Q: The target is a RelE/ParE family toxin from a type II toxin-antitoxin system of Alphaproteobacteria. Its sequence is: MKVRYEDEALSLVETNQAHRLRLPVQVVQAARRKLRLLREVADERDLHAMASLHYEKLKGKMDGKRSIRINTQWRIILTIDQDCEPLELVILEISNHYE

The starting minibinder, 81 residues long, is: PRLALRIFLRRFRALRALVEGGAPSSIFLKEFFALEDYVDAFNRSSDGSDEAQYVLSEMDPSLNFVQALMDGAMRRERAAQ

Predicted complex (target, then binder):
């Protein structure tokens, strides 16, 4: 699927300037691998089928958003832009607090 | 730390063999995620020593390498459908 960032500053995570995001190095490395994987999947069904990814729809304040697991403490928060062809994943944040 | 690297490399080589051998993506992705969790657990248990940093500096490029192989395998898998 296509991937874009809601905030262009967050796109630094995939660049040699990722340190400017002040994220742990291992989180940056793992996030890059997940973002690369998101670009290789065909649709949302593939995301659901990857049990270890923990792709899920969020509730409450985060209603309409989805998360995927980076590790035990960190998630990527995203949405799907249904108005795009092909559909695009919109990266909202890389977070260790997502309730 | 050296034992953790040896275990990692054995699993990395097995994962590489799965991908090169044509295993389905459902199989090799499961092992890839498990291996990432292994690296995360090692990192969380380390104290940031030079030896621990050396071990991590070997693990991350190996994961990036096998991911490139997996990307190609996933594209071929999709094209065959």
């Amino acid at each position: 699927m296509k991937v874009r960032y809601e905030d262009e500053a967050l796109s630094l995570v995939e660049t040699n300037q990722a340190h400017r995001l002040r994220l742990p190095v291992q989180v940056v490395q793992a996030a890059r691998r997940k973002l690369r994987l998101l670009r290789e999947v065909a649709d949302e069904r593939d995301l659901h089928a990857m049990a270890s990814l923990h792709y899920e729809k969020l509730k409450g304040k985060m209603d309409g958003k989805r998360s995927i697991r980076i590790n035990t403490q960190w998630r990527i928060i995203l949405t799907i832009d249904q108005d795009c062809e092909p559909l695009e994943l919109v990266i909202l944040e890389i977070s260790n607090h997502y309730e | 730390p050296r034992l953790a690297l040896r275990i990692f490399l054995r699993r990395f080589r097995a994962l590489r063999a799965l991908v090169e051998g044509g295993a389905p993506s459902s199989i090799f992705l499961k092992e890839f995620f498990a291996l990432e969790d292994y690296v995360d657990a090692f990192n969380r248990s380390s104290d940031g020593s030079d030896e621990a940093q050396y071990v991590l500096s070997e693990m991350d490029p190996s994961l990036n390498f096998v991911q490139a192989l997996m990307d190609g395998a996933m594209r071929r898998e999709r094209a065959a459908q």

Where do they meet?

A: Binder helices 2 and 3 cover a largely helical site. There the target offers positive charges (R33, K34, R36, R69), a hydrophobic patch (L37, M50, L53), polar residues such as Q26 and N71, and the acidic E40. All structures and binding changes here come from computational assessment of predicted interfaces, not from measurement.

Q: Binder G72, in helix 3, has no lasting contact with the target. What does the swap G72P do?

A: It ranks better and becomes the working design. Proline makes no lasting contact either, so contacts don't explain the gain.

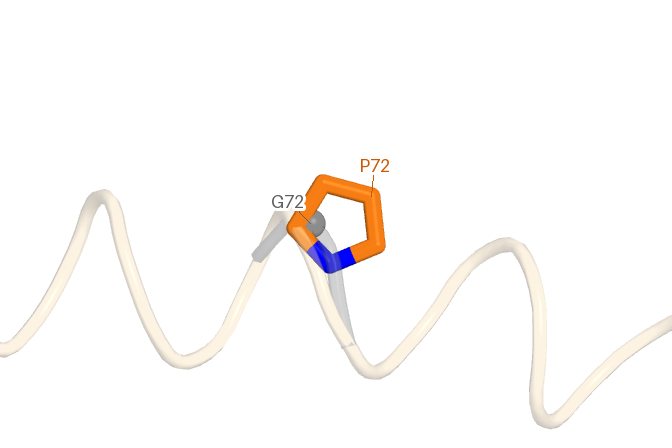
G72P, with no target residue near enough to draw; close-ups show old side chains in gray, new ones in orange and target residues in blue. Here and below, any dashes link polar atoms that lie close in one sampled model; the text follows the consensus of the predictions, so the two can differ.

Q: In that design, binder R78 in helix 3 hydrogen-bonds to the backbone of target E40. How about R78H?

A: That ranks far worse, and the binder can no longer be placed reliably. Histidine is shorter and mostly neutral, so arginine's reach or charge probably matters.

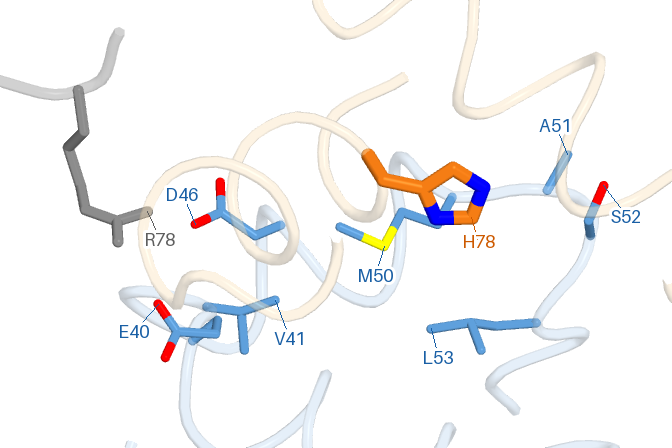
R78H overlaid on the earlier pose, near target E40, D46 and M50.

Q: Binder R44, in helix 2, only grazes target T72. What happens with R44L?

A: The design ranks far worse, with no dependable binding position. So faint a contact doesn't explain the drop.

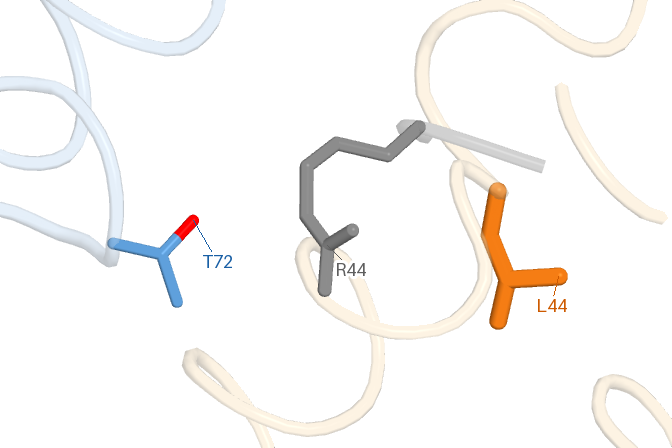
R44L overlaid on the earlier pose, with target T72.

Q: What about D60N, S62K and N64D in helix 3? Binder D60 hydrogen-bonds to target Q26, touches Q29 and forms a salt bridge with R33. Binder N64 hydrogen-bonds to that arginine, while S62 has no regular partner.

A: Together they rank far worse, leaving the pose uncertain. Disturbing the polar network around target R33 may be responsible, though no swap is isolated.

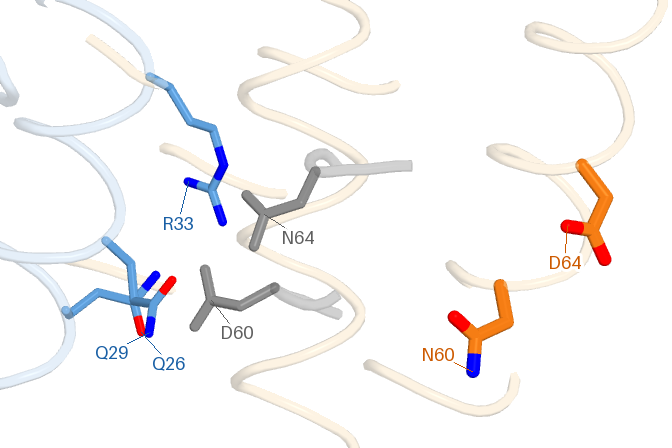
D60N and N64D on the earlier pose, with target Q26, Q29 and R33.

Q: Binder Q67 lies against target R33 and R36 and hydrogen-bonds to the R33 backbone. Suppose Q67W comes with R44Y, beside target T72, and D60Q, at the salt bridge to target R33?

A: This design ranks far worse and has no convincing placement. The lost charge at 60 or the bulk at 67 could contribute, as could replacing R44.

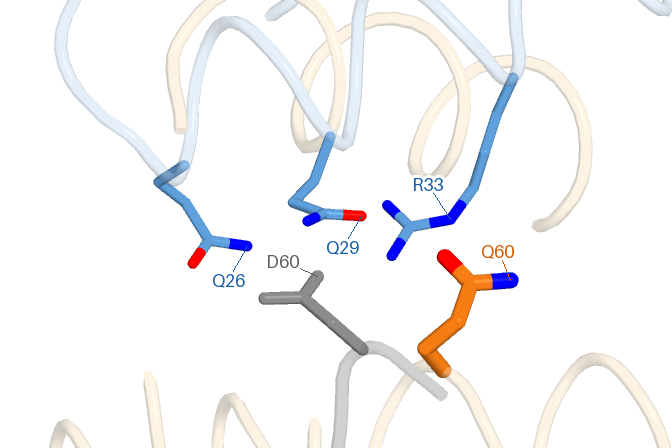
D60Q on the earlier pose, beside target Q26, Q29 and R33.

Q: Binder D40, in helix 2, rests against target N71. How does D40K fare?

A: It ranks far worse, and the model cannot settle on a complex. Reversing the charge near target R69 plausibly brings repulsion.

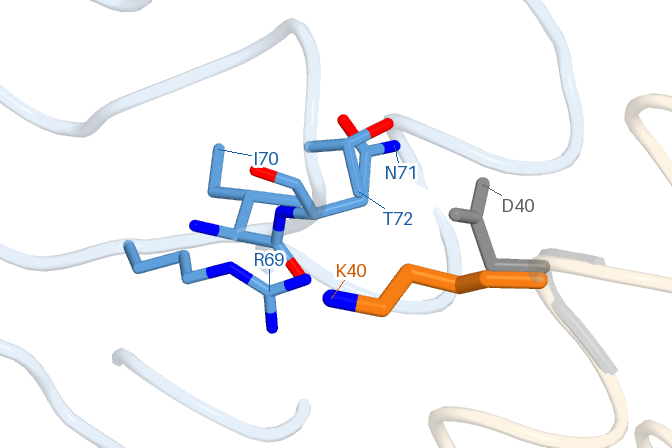
D40K on the earlier pose, with target R69, I70, N71 and T72.

Q: And V39T, N43Y and N64D? Binder V39 brushes target Q26, binder N43 sits against it, and binder N64 hydrogen-bonds to target R33.

A: The combination ranks far worse, without a reliable pose. Tyrosine might crowd target Q26, but its effect can't be separated from the others.

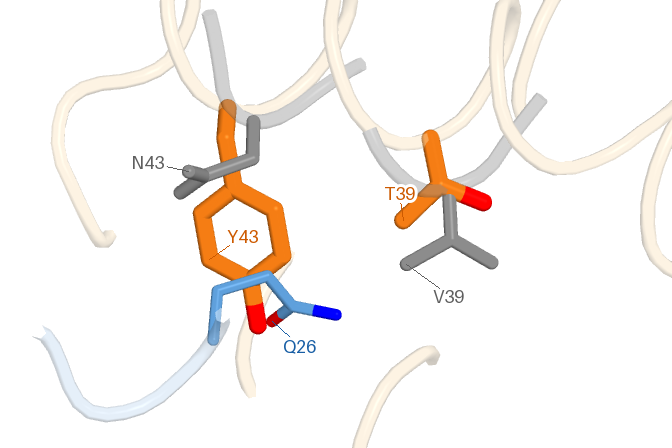
N43Y and V39T on the earlier pose, beside target Q26.

Q: In helix 2, binder F33 nestles against target K34, L37, S52 and L53, and binder E36 forms salt bridges with target R33 and K34. What of F33M and E36F, plus R44Q near target T72?

A: They rank far worse, and the binder's position is unresolved. Giving up an aromatic ring and a complementary charge together probably undermines the center of the interface.

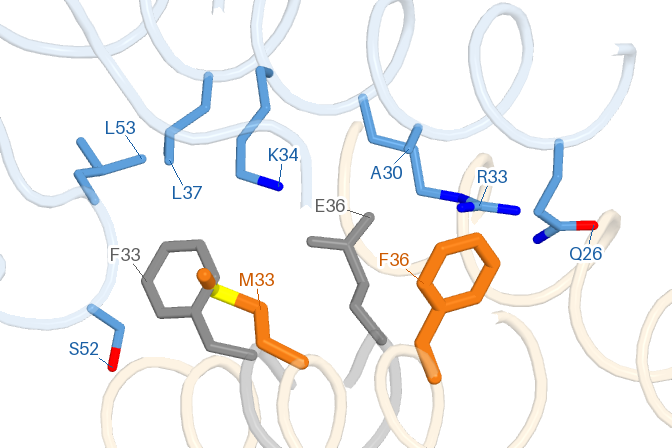
F33M and E36F on the earlier pose, with target R33, K34, L37, S52 and L53.

Q: Binder D71, in helix 3, pairs with target R36 but sits against the like-charged E40, which forms a salt bridge with binder R75. What if D71N and R75V accompany R44M, by target T72?

A: The result ranks far worse, with no trustworthy pose. Lost salt bridges may outweigh any relief of repulsion, and R44 is gone too.

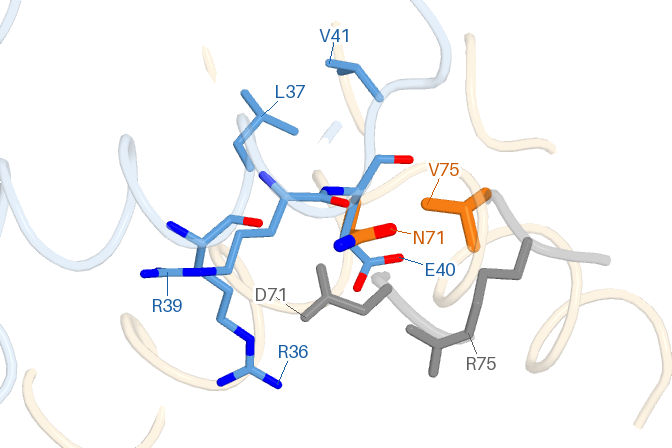
D71N and R75V on the earlier pose, near target R36, L37 and E40.

Q: Consider E36V, N43M and L63R. Binder E36 pairs with target R33 and K34, while binder N43 and L63 lean on target Q26 and R33, respectively.

A: That design ranks far worse and lacks a clear docking position. Removing an acid and adding an arginine likely suits this positive surface poorly.

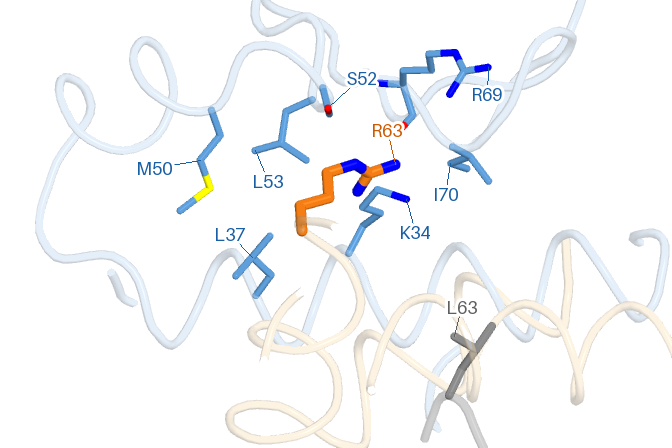
L63R on the earlier pose, with target residues including K34, L37 and R69.

Q: What does F33L do alone, where the binder's ring meets target K34, L37, S52 and L53?

A: It ranks far worse. Leucine still reaches target K34 and S52 but loses L37 and L53, suggesting that it underfills the hydrophobic patch. Elsewhere, binder R44 gains a hydrogen bond to target T72, and binder D71 stops packing against target R36.

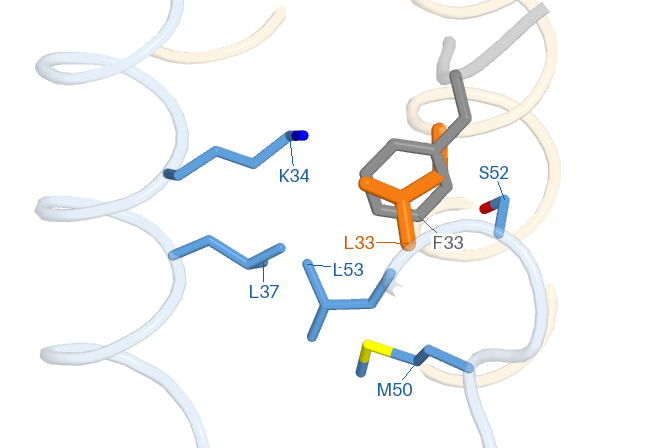
F33L with target K34, L37, M50, S52 and L53.

Q: How about E36D, D37P and Q67Y? The binder's E36 pairs with target R33 and K34, its D37 pairs with target R69, and its Q67 contacts target R33 and R36.

A: These rank far worse, and no pose is credible. Proline may distort helix 2 as well as removing a salt bridge, though the other swaps could also hurt.

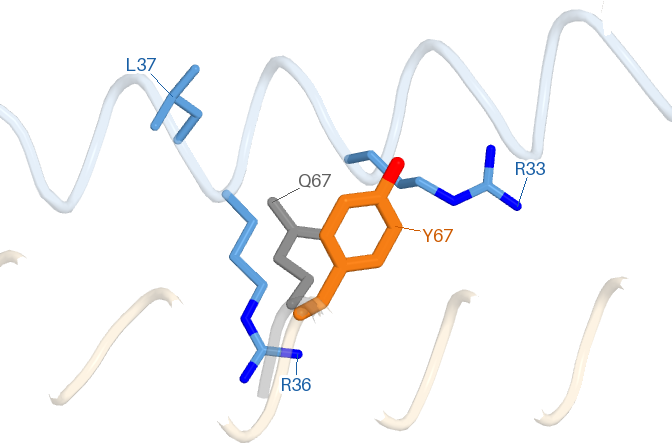
Q67Y on the earlier pose, with target R33, R36 and L37.

Q: Take D40N, L63M and D71L. The binder's D40 touches target N71, its L63 touches target R33, and its D71 lies against target R36 and E40.

A: The design ranks worse. Binder N40 and M63 keep those partners, while L71 meets target L37 and E40 but leaves R36, which gains hydrogen bonds from binder N64 and Q67. Losing negative charge against a positive site may contribute, but the contacts give no clear cause.

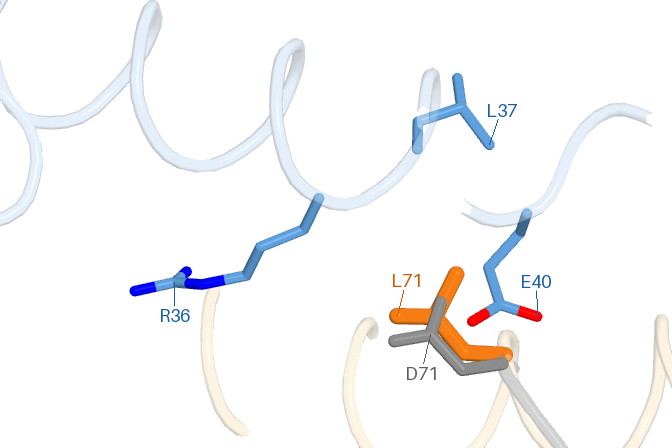
D71L with target R36, L37 and E40.

Q: And D71F, at that same spot by target R36 and E40, with L3E in helix 1 and A52V in helix 3, where the old residues have no lasting target contact?

A: This ranks far better and becomes the working design, keeping G72P. Binder F71 spreads across target R36, L37 and E40, while binder E3 and V52 have no steady partners. Binder N64 gains a hydrogen bond to target R36, binder R78 trades its backbone bond with target E40 for a salt bridge, and binder M74 loses its packing against target L37. The ring plausibly adds broad packing while removing repulsion, but the other swaps may share the credit.

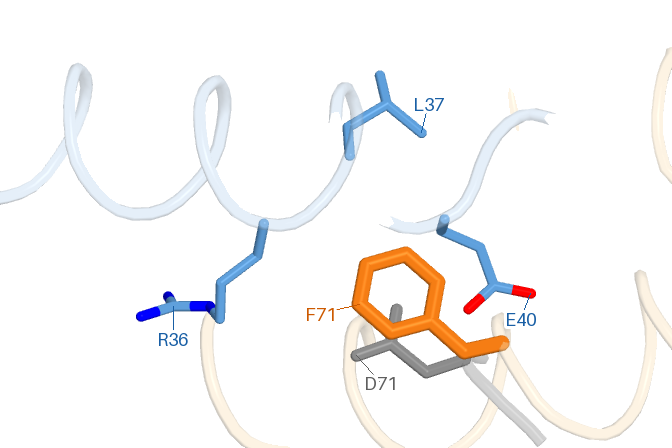
D71F with target R36, L37 and E40.

Q: From there, what about F32E, N43Q and L56S? Binder F32 skims target R33, binder N43 rests on target Q26, and binder L56 just reaches that glutamine.

A: They rank far worse, with the placement in doubt. F32 and L56 hardly engage the target, so they may instead support the binder's fold.

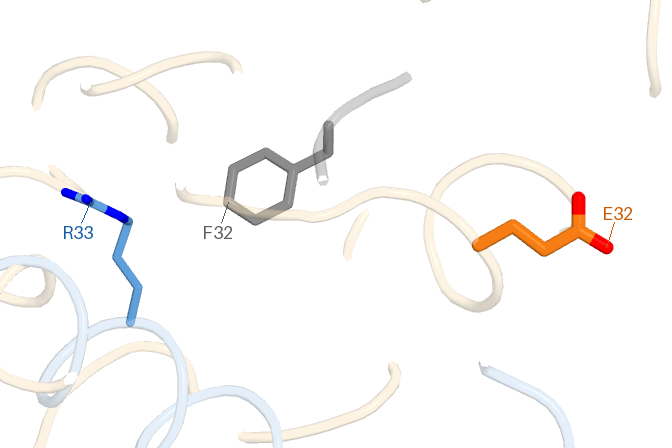
F32E on the earlier pose, beside target R33.

Q: Binder N64 now hydrogen-bonds to target R33 and R36. What follows from N64W?

A: The design ranks far worse, and no well-defined complex emerges. Tryptophan is bulky and lacks asparagine's side-chain oxygen, so it probably cannot serve these arginines in the same way.

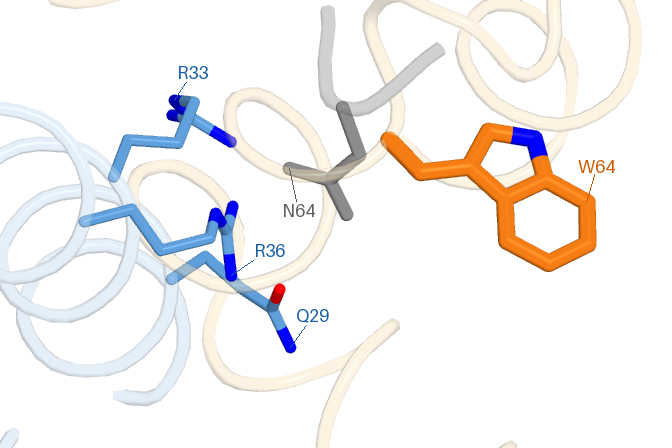
N64W on the earlier pose, with target Q29, R33 and R36.

Q: What of E36Y, V39E and R44T? Binder E36 still pairs with target R33 and K34, binder V39 has no regular contact, and binder R44 now hydrogen-bonds to target T72.

A: The set ranks far worse, giving no dependable pose. Losing the E36 salt bridges is a plausible cause, although that position never changes alone.

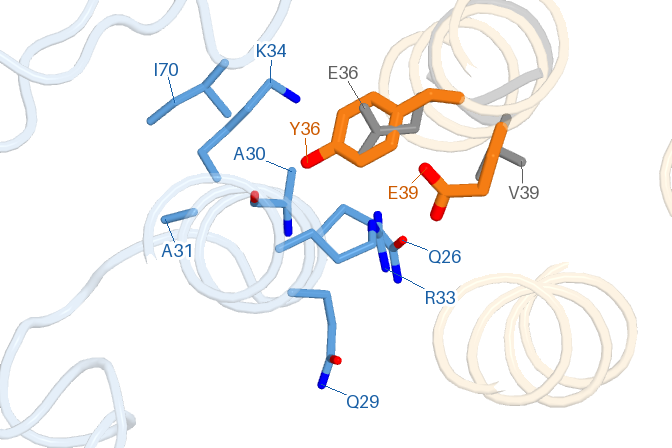
E36Y and V39E on the earlier pose, near target Q26, R33 and K34.

Q: Binder F33 covers target L37, M50, S52 and L53, binder F71 covers target R36, L37 and E40, and binder M74 grazes target L37, E40 and M50. How do F33W, F71Y and M74W fare?

A: They rank far worse. Binder W33 keeps only target M50 and S52. Binder Y71 touches only target E40, hydrogen-bonding to its backbone, and binder W74 meets target D46 and M50. Target E40 also loses its packing with binder R75 and its salt bridge with R78. The larger rings seem to fit poorly together, since none settles on target L37.

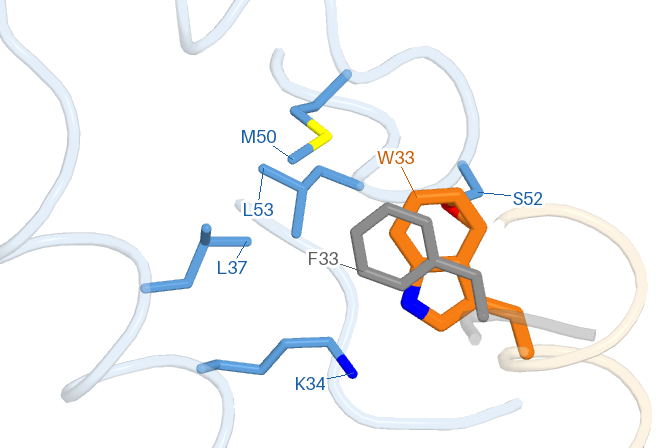
F33W with target K34, L37, M50, S52 and L53.

Q: Which design comes out best overall?

A: The one carrying L3E, A52V, D71F and G72P, which ranks far better than the start and has a confidently predicted interface: PREALRIFLRRFRALRALVEGGAPSSIFLKEFFALEDYVDAFNRSSDGSDEVQYVLSEMDPSLNFVQALMFPAMRRERAAQ

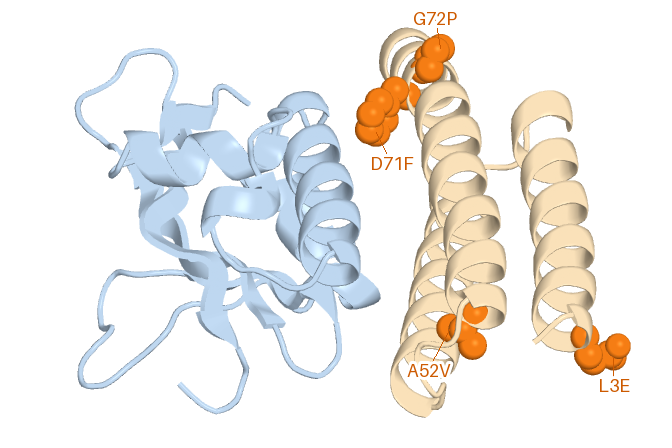
The final complex, with the target pale blue, the binder pale orange and side chains that differ from the start as orange spheres.

Q: So what does this target want from a binder?

A: The predictions favor phenylalanine at binder positions 33 and 71, both against target L37. Around them they favor complementary charges: binder E36 facing target R33 and K34, binder D60 facing target R33, binder D37 facing target R69, and binder R75 and R78 facing target E40. The binder's amides N64 and Q67 hydrogen-bond to target R33 and R36, and its D40 and R44 to target N71 and T72, respectively. Proline at binder position 72 is favored for reasons the contacts don't reveal.

The clearest things to avoid come from single swaps: leucine at 33 or 44, lysine at 40, tryptophan at 64 and histidine at 78. Combined swaps also argue against stripping the acids that face target R33 or enlarging several hydrophobic side chains at once, though they say less about any one position.